Student: What chemical problem does this binding site pose?

Tutor: It asks for two things at once. Part of the surface carries acidic side chains, which call for positive charge. Close by are loops built largely from proline, glycine and other small residues, which offer few side chains to grip, so a binder must fit their shape and use the polar groups of their backbone.

Student: The target is an RNA methyltransferase from Chloroflexota, an enzyme that puts methyl groups on RNA, and the chain shown may be only one domain of it. The binder is a nanobody. Here are the starting sequences.

Target sequence: MITSPSNPKIQYVRALARRRTRQRERRFIAEGVRLLEEALRAGTVPALVFFTGSVGTAARGRALLAELRERGVPTLRVSDAVMRAMSDTQTPQGILAVLPFPQIAPPPDPSLLLIVDGMRDPGNLGTLLRTAEAAGVQEVFLAPGTVDLYNPKVVRGAMGAHFRLPIRAQDWAEIADAASGMQVLLADVRGEQVYDGVDWRVPSALIVGGEAEGASVRARELAVTRVSIPMRGGTESLNAAVAAAIILFEAARQRRLASRGGAASSRGA

Starting binder sequence: EVQLVESGGGLVQAGESLRLSCAASGSLFNFFRLGWYRQPPGKQREGVAAIRASGKIIYAESVKGRFAISKANAKNTVYLQMNSLRPEDTAVYYCKVVLESGIYWGQGTQVTVSS

Here is the predicted structure of the unmutated complex.
């Protein structure tokens, strides 16, 4: 059992709190039984795992440890004090892994893209990524100014989307190429088109801006139309992740209805 | 309007190769995307390979390293070279072209890979 924070392996984990170290090592930190289960199910195998006795108090935690050991993953017991020293949270979940960056290929010709333009709040980005996966987004681009994808709060908030969804930080030239020939729409509280009046069944890209500055020049140049969500009463705007969720799930609704229009799916009841 | 005609499908044994062609009735010079899709028996149509306007090529993970997409501008033709074929590659293969004028699909060509 590791009881000292000075242990070189513990110092390595703590160094991964820094973006520069994550990028150099091509590795990041994930915490919790559920998140590690998602990583393994998606084929992302940890390089190193740390746990406390609390993880063994439930069947899920015991099963996870057994699977990690069967795969030959170095799995090291640590004291509660050492776990707290490594963890991003005040209430650590008792298990923590060092993971390689996932290598997820996008589909060759995606039909629903999300472009995140300068979102700085890691909680908003985490929620947005979870939502994008759930809504059937096939590729996500993080434009310049967006918080680091592997920020621990983003990883925690995305709830496993990192392991299943192609997500790339790219410059605007790459983003424009990826969106070429698509209907590119910018979420904007003053958008001239209501979001549910758009035909989302055609190949589409949604741009969601950051919390404070409005859309970047490059986002405005790329978008062909701005879309809005009708508001009632005095509500001026929604949280960016919430607005994106509303829009993306309208797209999902339209796409689901189109696929149900196939031959055998004629059960409207 | 652009018409697309696929050819080169057929029955082959596992491990063999086929080359699919997609001839367009108009110019492909200013394309946004060129691609191949396939529909396996009883399954949904899935993307196989695409060329972006930048020339960047993207493959489905299941075919990467075995298939190669290319184009010949002078012939207005898109190709799919399929090597090391497996029974799982059995499908109707469709060409897709995205131009400023719209999105065009071919009629499809059957590829059957026997073990």
């Amino acid at each position: 059992m590791i009881t000292s924070p000075s242990n070189p392996k513990i110092q390595y984990v703590r160094a991964l709190a820094r973006r520069r170290t994550r990028q150099r090592e091509r590795r990041f930190i994930a915490e919790g039984v559920r998140l590690l289960e998602e990583a393994l199910r998606a084929g992302t195998v940890p390089a190193l795992v740390f746990f406390t006795g609390s993880v063994g108090t439930a069947a899920r935690g015991r099963a996870l440890l057994a699977e990690l050991r069967e795969r030959g993953v170095p799995t090291l017991r640590v004291s509660d004090a050492v776990m707290r020293a490594m963890s991003d949270t005040q209430t650590p979940q008792g298990i923590l892994a060092v993971l390689p960056f996932p290598q997820i290929a996008p589909p060759p010709d995606p039909s629903l893209l999300l472009i995140v333009d300068g979102m700085r709040d890691p909680g908003n980005l985490g929620t947005l990524l979870r939502t994008a996966e759930a809504a059937g987004v096939q590729e996500v681009f993080l434009a310049p100014g967006t918080v680091d994808l592997y920020n621990p709060k983003v990883v925690r908030g995305a709830m496993g989307a990192h392991f299943r969804l192609p997500i790339r930080a790219q410059d605007w030239a790459e983003i424009a190429d990826a969106a070429s020939g698509m209907q590119v729409l910018l979420a904007d509280v003053r958008g001239e088109q209501v979001y549910d009046g758009v035909d989302w069944r055609v190949p589409s890209a949604l741009i969601v801006g950051g919390e404070a500055e409005g859309a970047s020049v490059r986002a405005r140049e790329l978008a062909v139309t701005r879309v809005s969500i009708p508001m009632r009463g005095g509500t001026e705007s929604l949280n960016a992740a919430v607005a994106a969720a509303i829009i993306l799930f309208e797209a999902a609704r339209q796409r689901r209805l189109a696929s149900r229009g196939g031959a055998a799916s004629s059960r409207g009841a | 309007e652009v018409q697309l005609v696929e050819s080169g499908g057929g029955l082959v044994q596992a491990g063999e190769s086929l080359r699919l062609s997609c001839a367009a009735s108009g110019s492909l010079f200013n394309f946004f995307r060129l691609g191949w899709y396939r529909q396996p028996p009883g399954k949904q149509r899935e993307g196989v390979a695409a060329i972006r306007a930048s020339g960047k090529i993207i493959y489905a993970e299941s075919v990467k390293g075995r298939f190669a997409i290319s184009k010949a501008n002078a012939k207005n033709t898109v190709y799919l070279q399929m090597n090391s074929l497996r029974p799982e590659d059995t499908a109707v293969y469709y060409c897709k072209v995205v131009l400023e004028s719209g999105i065009y699909w071919g009629q499809g060509t059957q590829v059957t890979v026997s073990s």

Tutor: Residues are counted straight along each chain, not by an antibody numbering scheme. Every structure and every outcome we discuss comes from computation; none has been measured at the bench. Each mutant is compared with the incumbent, the best design so far.

In the starting model, the binder's Arg33 and Lys96 face the target's Asp109, Arg52 reaches Glu139 and Asp177, and Lys56 pairs with Glu174. Phe32, Ala50, Ile58 and Ile103 cover the small and proline-rich parts.

Student: Take Arg33 in CDR1 first. What does the swap Arg33→Tyr do?

Tutor: Arg33 forms a salt bridge with the target's Asp109. The mutant is predicted to be severely damaging, so the incumbent stays. The model no longer settles on a reliable way of docking, so there are no new contacts to read. A likely reason is that tyrosine, though large and polar at its tip, has no positive charge to offer Asp109.

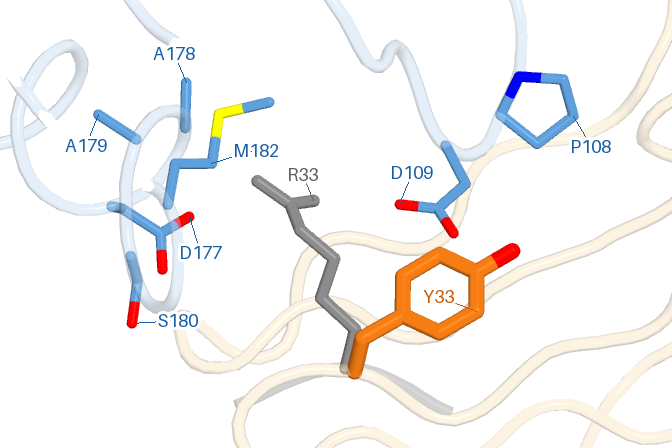
Arg33→Tyr laid onto the earlier design's pose, with the old side chain in gray, the new one in orange and target residues including Asp109, Asp177 and Ala178 in blue. Only one of the repeated predictions is pictured each time, with dashes for its possible hydrogen bonds; the text follows the consensus of the predictions, so the two can differ.

Student: Lys96 in CDR3 pairs with the same aspartate. Suppose we keep the charge, with Lys96→Arg?

Tutor: The modelled interface deteriorates, plainly though not drastically, and lysine is kept. Arg96 still makes the salt bridge to the target's Asp109, so the listed contacts don't explain the loss. Arginine's different size and shape may matter here, but that is only a guess.

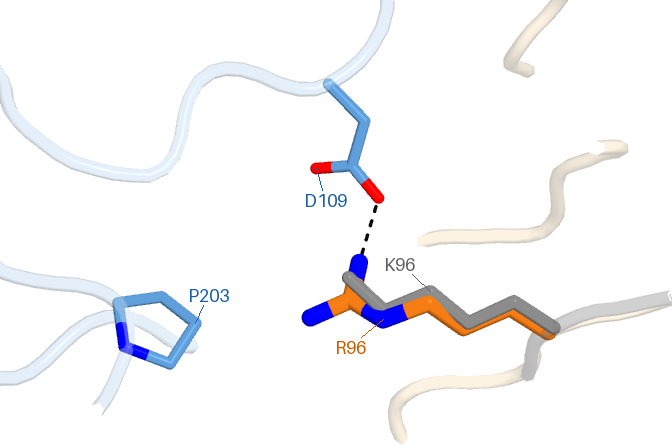
Lys96→Arg beside the target's Asp109 and Pro203.

Student: Next, Lys56→Asn in CDR2. Asparagine is still polar.

Tutor: Lys56 holds a salt bridge with the target's Glu174, at the helical edge of the site. This swap is expected to hurt badly, and the incumbent is unchanged. The predicted docking becomes unreliable. Asparagine is neutral and shorter, so the probable cost is the lost charge pairing with Glu174.

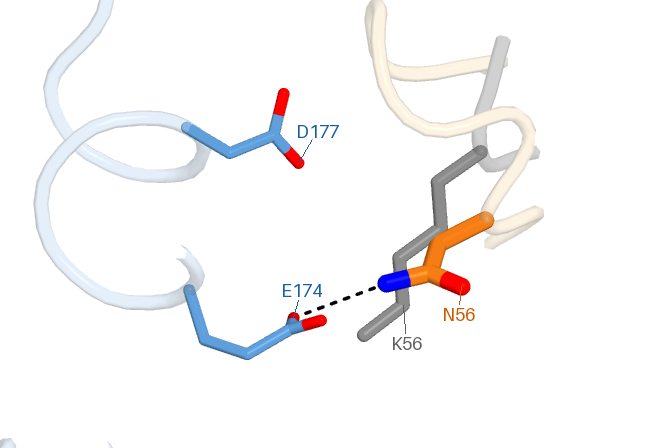
Lys56→Asn near the target's Glu174 and Asp177.

Student: What about Val98→Met, in CDR3?

Tutor: Val98 makes only glancing contact with the target's Gly181. The mutant is predicted to be advantageous, a clear gain, and it becomes the new incumbent. Met98 now lies against both Gly181 and Pro203 of the target. Elsewhere, the binder's Trp105 gains contact with the target's Arg267, while Arg52 gives up its salt bridge with Glu139. The likeliest reason is reach: methionine is longer than valine and still nonpolar, which suits a surface of glycine and proline.

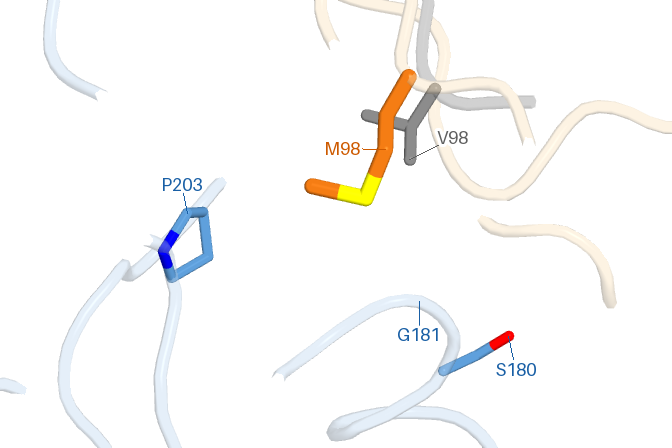
Val98→Met beside the target's Ser180, Gly181 and Pro203.

Student: With Met98 in place, consider Phe32→Leu in CDR1.

Tutor: Phe32 rests its ring on the target's Ser180 and Gly181. Replacing it is expected to hurt, by a plain margin, so phenylalanine remains. Leu32 only grazes the same two residues. Leucine is smaller and lacks the flat aromatic face, which probably leaves this patch poorly covered.

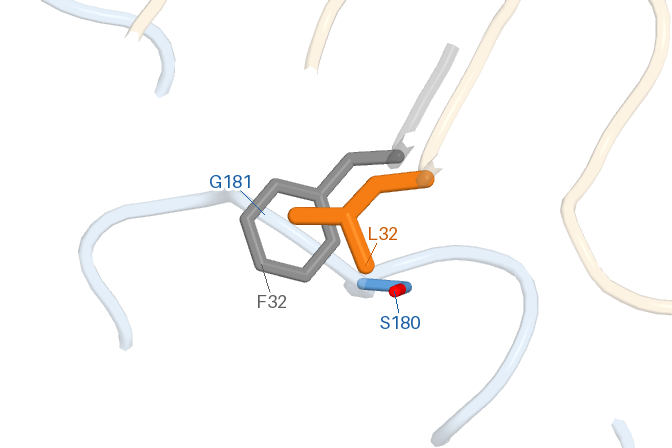
Phe32→Leu against the target's Ser180 and Gly181.

Student: Back to position 33. Could histidine stand in, as Arg33→His?

Tutor: In the incumbent, Arg33 has its salt bridge with the target's Asp109, and its side chain also hydrogen-bonds to the backbone of Ala178. The swap is predicted to be heavily damaging and is not adopted. Again the model finds no dependable placement. Histidine is shorter than arginine and mostly uncharged at neutral pH, so it is probably a weak substitute opposite an aspartate.

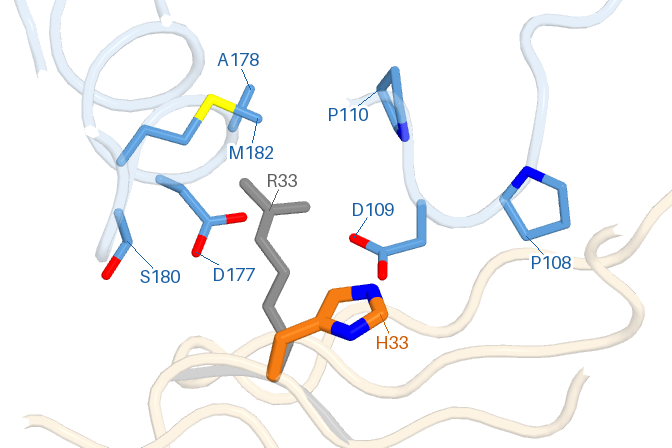
Arg33→His laid onto the earlier design's pose, with target residues including Asp109, Ala178 and Ser180.

Student: Ile103 in CDR3 sits on a proline. Would a big aromatic, Ile103→Trp, cover it better?

Tutor: Ile103 packs against the target's Pro203. With tryptophan there, the modelled interface deteriorates sharply, and isoleucine stays. Trp103 still touches Pro203, but contacts elsewhere fall away: the binder's Ala60 leaves Pro108 and Trp105 leaves Arg267. One uncomfortable feature also goes, the closeness of the binder's Arg45 to the like-charged Arg267. The added bulk perhaps disturbs the fit around it.

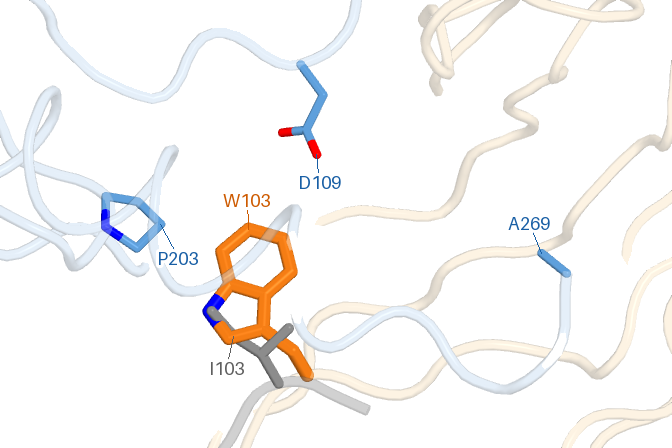
Ile103→Trp near the target's Asp109, Pro203 and Ala269.

Student: Now Tyr59→Ile, in CDR2.

Tutor: Tyr59 has only slight contact with the target's Pro108. The swap is predicted to be tolerated, with essentially no change, and the incumbent keeps its tyrosine. Ile59 has the same slight contact. Trp105 loses its packing on the target's Arg267, and Arg45 no longer sits near that arginine. A residue that contributes so little contact probably has little to lose.

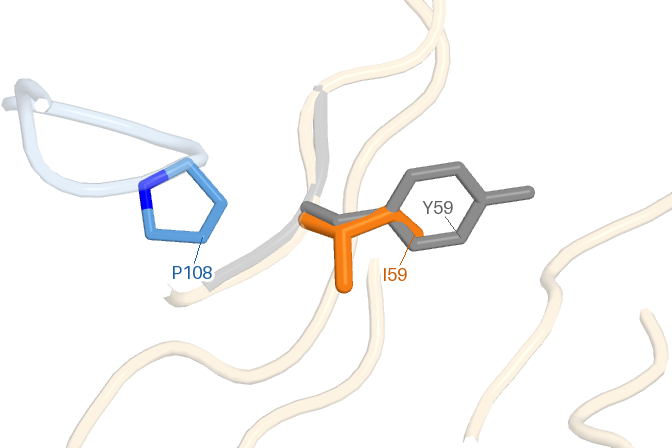
Tyr59→Ile beside the target's Pro108.

Student: Let's revisit position 98 with a branched side chain, Met98→Ile.

Tutor: Met98 packs on the target's Gly181 and Pro203. The change is predicted to be damaging, to a plain degree, so methionine is retained. Ile98 merely skims Asp109 and Gly181 and no longer reaches Pro203. The binder's Arg33 gains some packing on Asp109, and Arg45 moves away from Arg267, yet neither rescues the prediction. Isoleucine is as greasy as methionine but shorter, so reach again looks important.

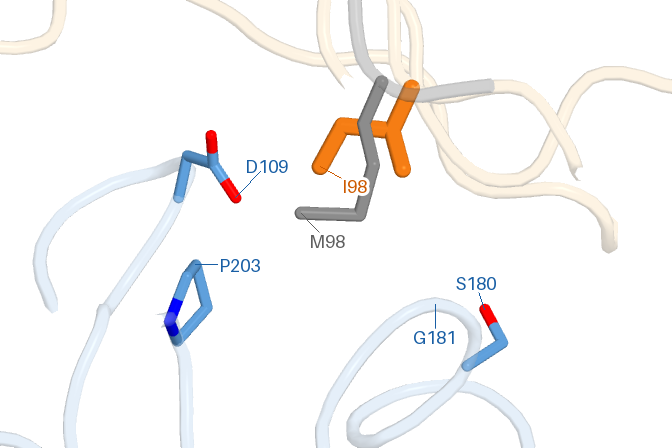
Met98→Ile among the target's Asp109, Ser180, Gly181 and Pro203.

Student: Position 32 again: Phe32→His keeps a ring but makes it polar.

Tutor: Phe32 covers the target's Ser180 and Gly181 without any hydrogen bond. Here the modelled interface improves clearly, and the mutant becomes the incumbent. His32 still packs on both residues, and its side chain adds hydrogen bonds to Ser180 and to the backbone of Gly181. The binder's Arg52 regains its salt bridge with Glu139, while Trp105 loses contact with Arg267 and Arg45 no longer crowds it. A plausible reading is that a polar ring can both cover this patch and satisfy its polar groups.

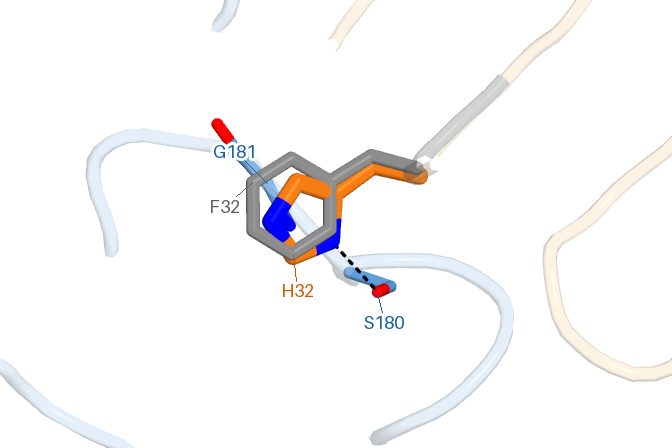
Phe32→His beside the target's Ser180 and Gly181.

Student: With His32 carried forward, what about Arg52→Phe in CDR2?

Tutor: Arg52 makes salt bridges with the target's Glu139 and Asp177 and packs on Asp177 and Ala178. Its loss is expected to hurt greatly, and arginine stays. No trustworthy docking emerges for the mutant. Phenylalanine could offer packing but no charge, which is probably a poor trade beside two acids.

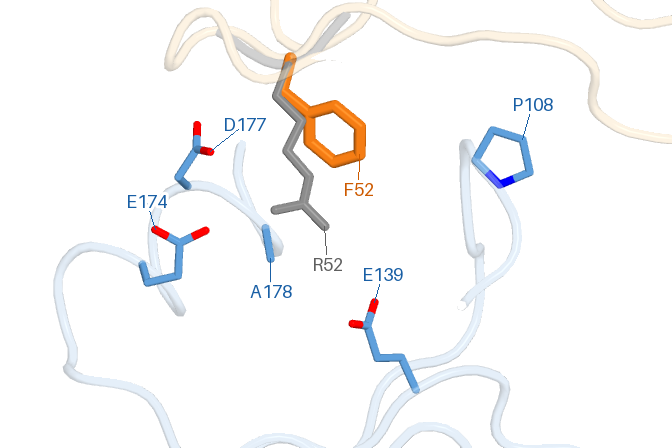
Arg52→Phe laid onto the earlier design's pose, with target residues including Glu139, Glu174 and Asp177.

Student: Ala50 is a small residue in CDR2. What if it shrinks further, Ala50→Gly?

Tutor: Ala50 packs on the target's Pro108. The mutant is predicted to be damaging, plainly but not severely, so alanine is kept. Gly50 scarcely meets Pro108. Glycine has no side chain beyond a hydrogen, so even the loss of one methyl group may matter in this spot.

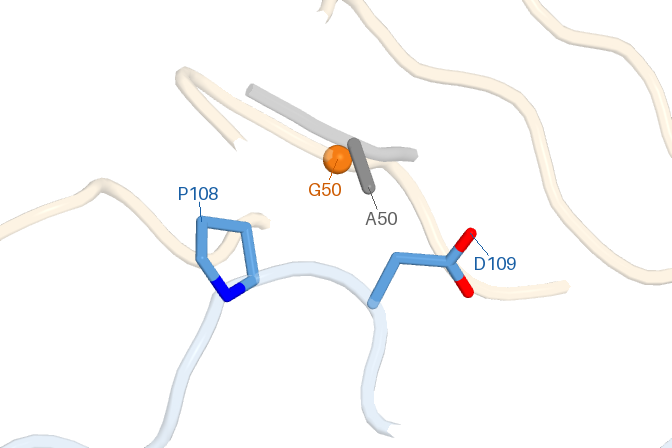
Ala50→Gly near the target's Pro108 and Asp109.

Student: Lys96 once more, this time as Lys96→Pro.

Tutor: Lys96 still has its salt bridge with the target's Asp109. The swap is predicted to be very damaging, and the incumbent stands. The model loses any clear idea of how the two chains meet. Proline carries no charge for Asp109, and its rigid ring may also reshape the CDR3 loop.

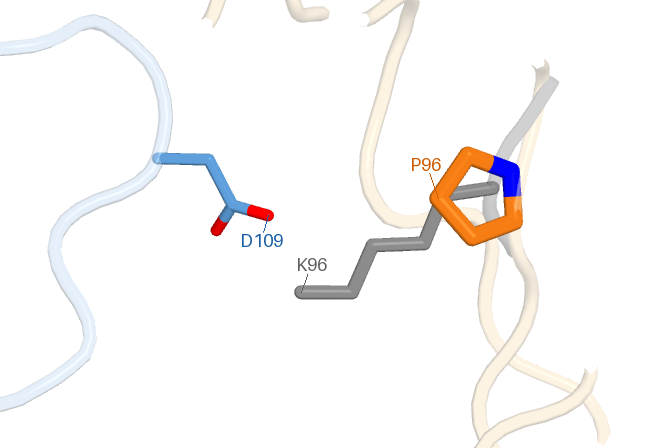
Lys96→Pro laid onto the earlier design's pose, with the target's Asp109.

Student: If glycine is too small at position 50, try Ala50→Pro?

Tutor: Ala50 is still packed on the target's Pro108. The modelled interface deteriorates by a plain margin, and alanine remains. Pro50 in fact touches more, both Pro108 and Asp109, but the whole pose shifts. Tyr37, in the framework, loses its hydrogen bond to the backbone of Asp109, and Met98 comes off Pro203. The larger, stiffer residue probably gains its local contact at the expense of others.

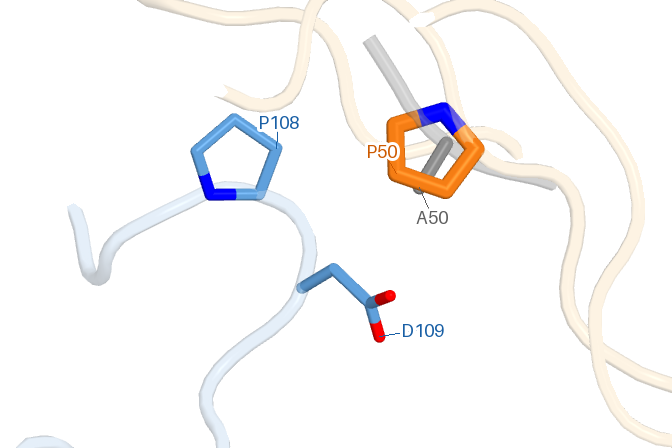
Ala50→Pro beside the target's Pro108 and Asp109.

Student: Ile58, also in CDR2, sits on that same proline. What follows from Ile58→Ser?

Tutor: Ile58 packs on the target's Pro108. The swap is expected to help, clearly, and Ser58 joins the incumbent. It still packs on Pro108. Oddly, other contacts thin out: Ala50 leaves Pro108, Arg52 drops Glu139, and Ser54 loses its packing on Asp177. The contact list therefore doesn't explain the gain. All it shows is that a small polar side chain can keep the contact with Pro108.

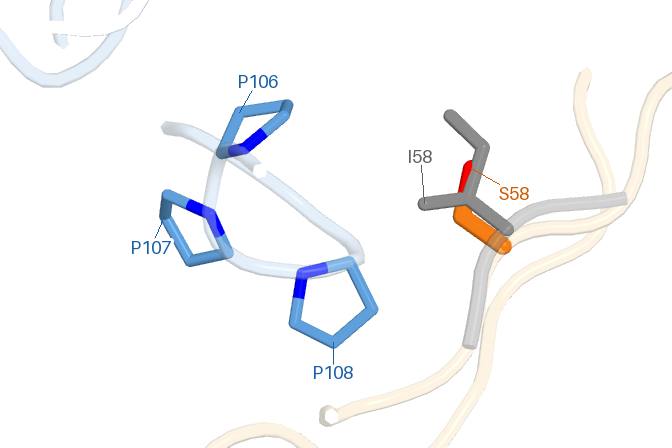
Ile58→Ser near the target's Pro106, Pro107 and Pro108.

Student: Glu100 in CDR3 carries a negative charge. What does Glu100→Ser do?

Tutor: Glu100 has no lasting contact with the target. Removing its charge is predicted to be neutral, and the incumbent keeps glutamate. Ser100 has no lasting contact either, which fits the flat result.

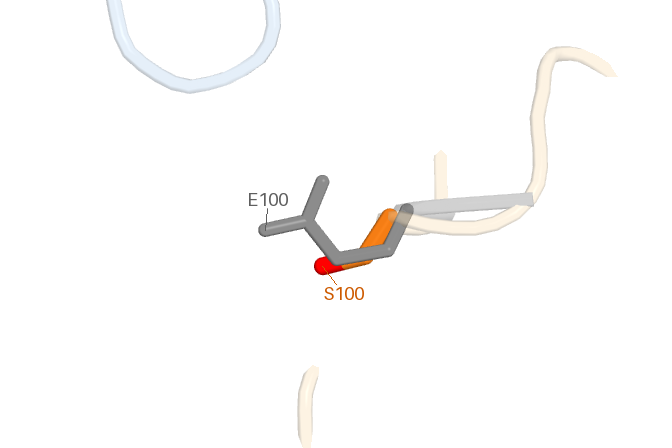
Glu100→Ser, with no target residue close enough to be drawn.

Student: And Ser54→Asn in CDR2, one small polar residue for a larger one?

Tutor: Ser54 hydrogen-bonds to the target's Asp177 twice over, through its own backbone and through its side chain. The mutant is predicted to be profoundly damaging, so serine stays. The docking prediction falls apart. Asparagine can also hydrogen-bond, so polarity alone isn't enough; its extra size may be what this close contact can't take.

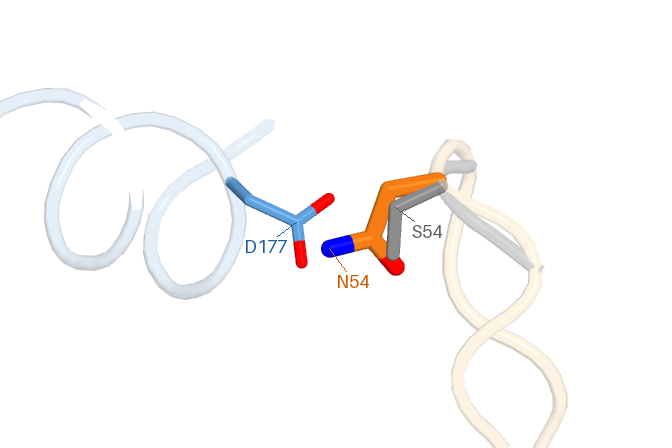
Ser54→Asn laid onto the earlier design's pose, with the target's Asp177.

Student: So which design finishes as the best?

Tutor: The one carrying Val98→Met, Phe32→His and Ile58→Ser. It is predicted to be far better than the start, and its modelled interface is a confident one. Each swap was tried singly on the incumbent of its moment, so each has its own predicted gain.

Final binder sequence: EVQLVESGGGLVQAGESLRLSCAASGSLFNFHRLGWYRQPPGKQREGVAAIRASGKISYAESVKGRFAISKANAKNTVYLQMNSLRPEDTAVYYCKVMLESGIYWGQGTQVTVSS

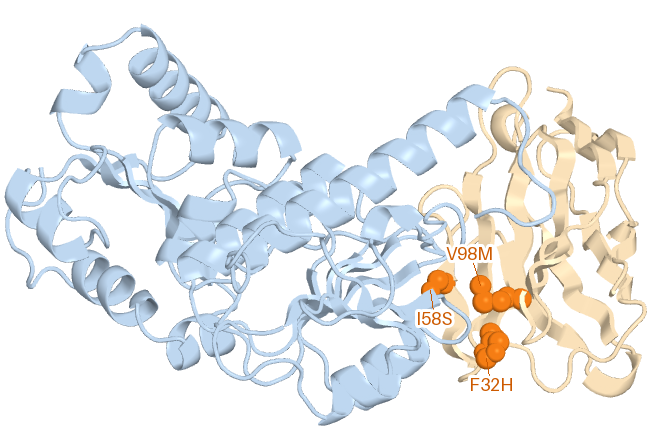
The whole final complex, with the target in pale blue, the binder in pale orange and the side chains that differ from the start as orange spheres.

Student: What, then, does this target want from a binder?

Tutor: Above all, the predictions favor positive charge placed against its acids. Arg33 and Lys96 serve Asp109, Arg52 serves Asp177, and Lys56 serves Glu174. Every neutral or mostly neutral replacement tried at these four positions is predicted to cost a great deal. Charge isn't the whole story, since arginine at 96 keeps the salt bridge and still does worse than lysine.

Next comes fit. Position 54 favors serine, close to Asp177, over the larger asparagine. Position 50 favors alanine, with both glycine and proline predicted to be worse. At 103, isoleucine on Pro203 is preferred to tryptophan, so more bulk is no sure route to a better interface.

On the Ser180 and Gly181 patch, position 32 favors a ring that can also hydrogen-bond: histidine is preferred to phenylalanine, and phenylalanine to leucine. Position 98 wants a long, flexible, nonpolar side chain; methionine reaches Gly181 and Pro203, where valine and isoleucine fall short. Serine is favored over isoleucine at 58, for reasons the contacts leave open.

Positions 59 and 100 touch little and tolerated the one swap tried at each. Tyr37 hydrogen-bonds to Asp109 in the final model, but it was never varied, so its importance is untested. The things to avoid are giving up a positive charge that faces an acid, and forcing bulk or stiffness into places where a small residue already fits.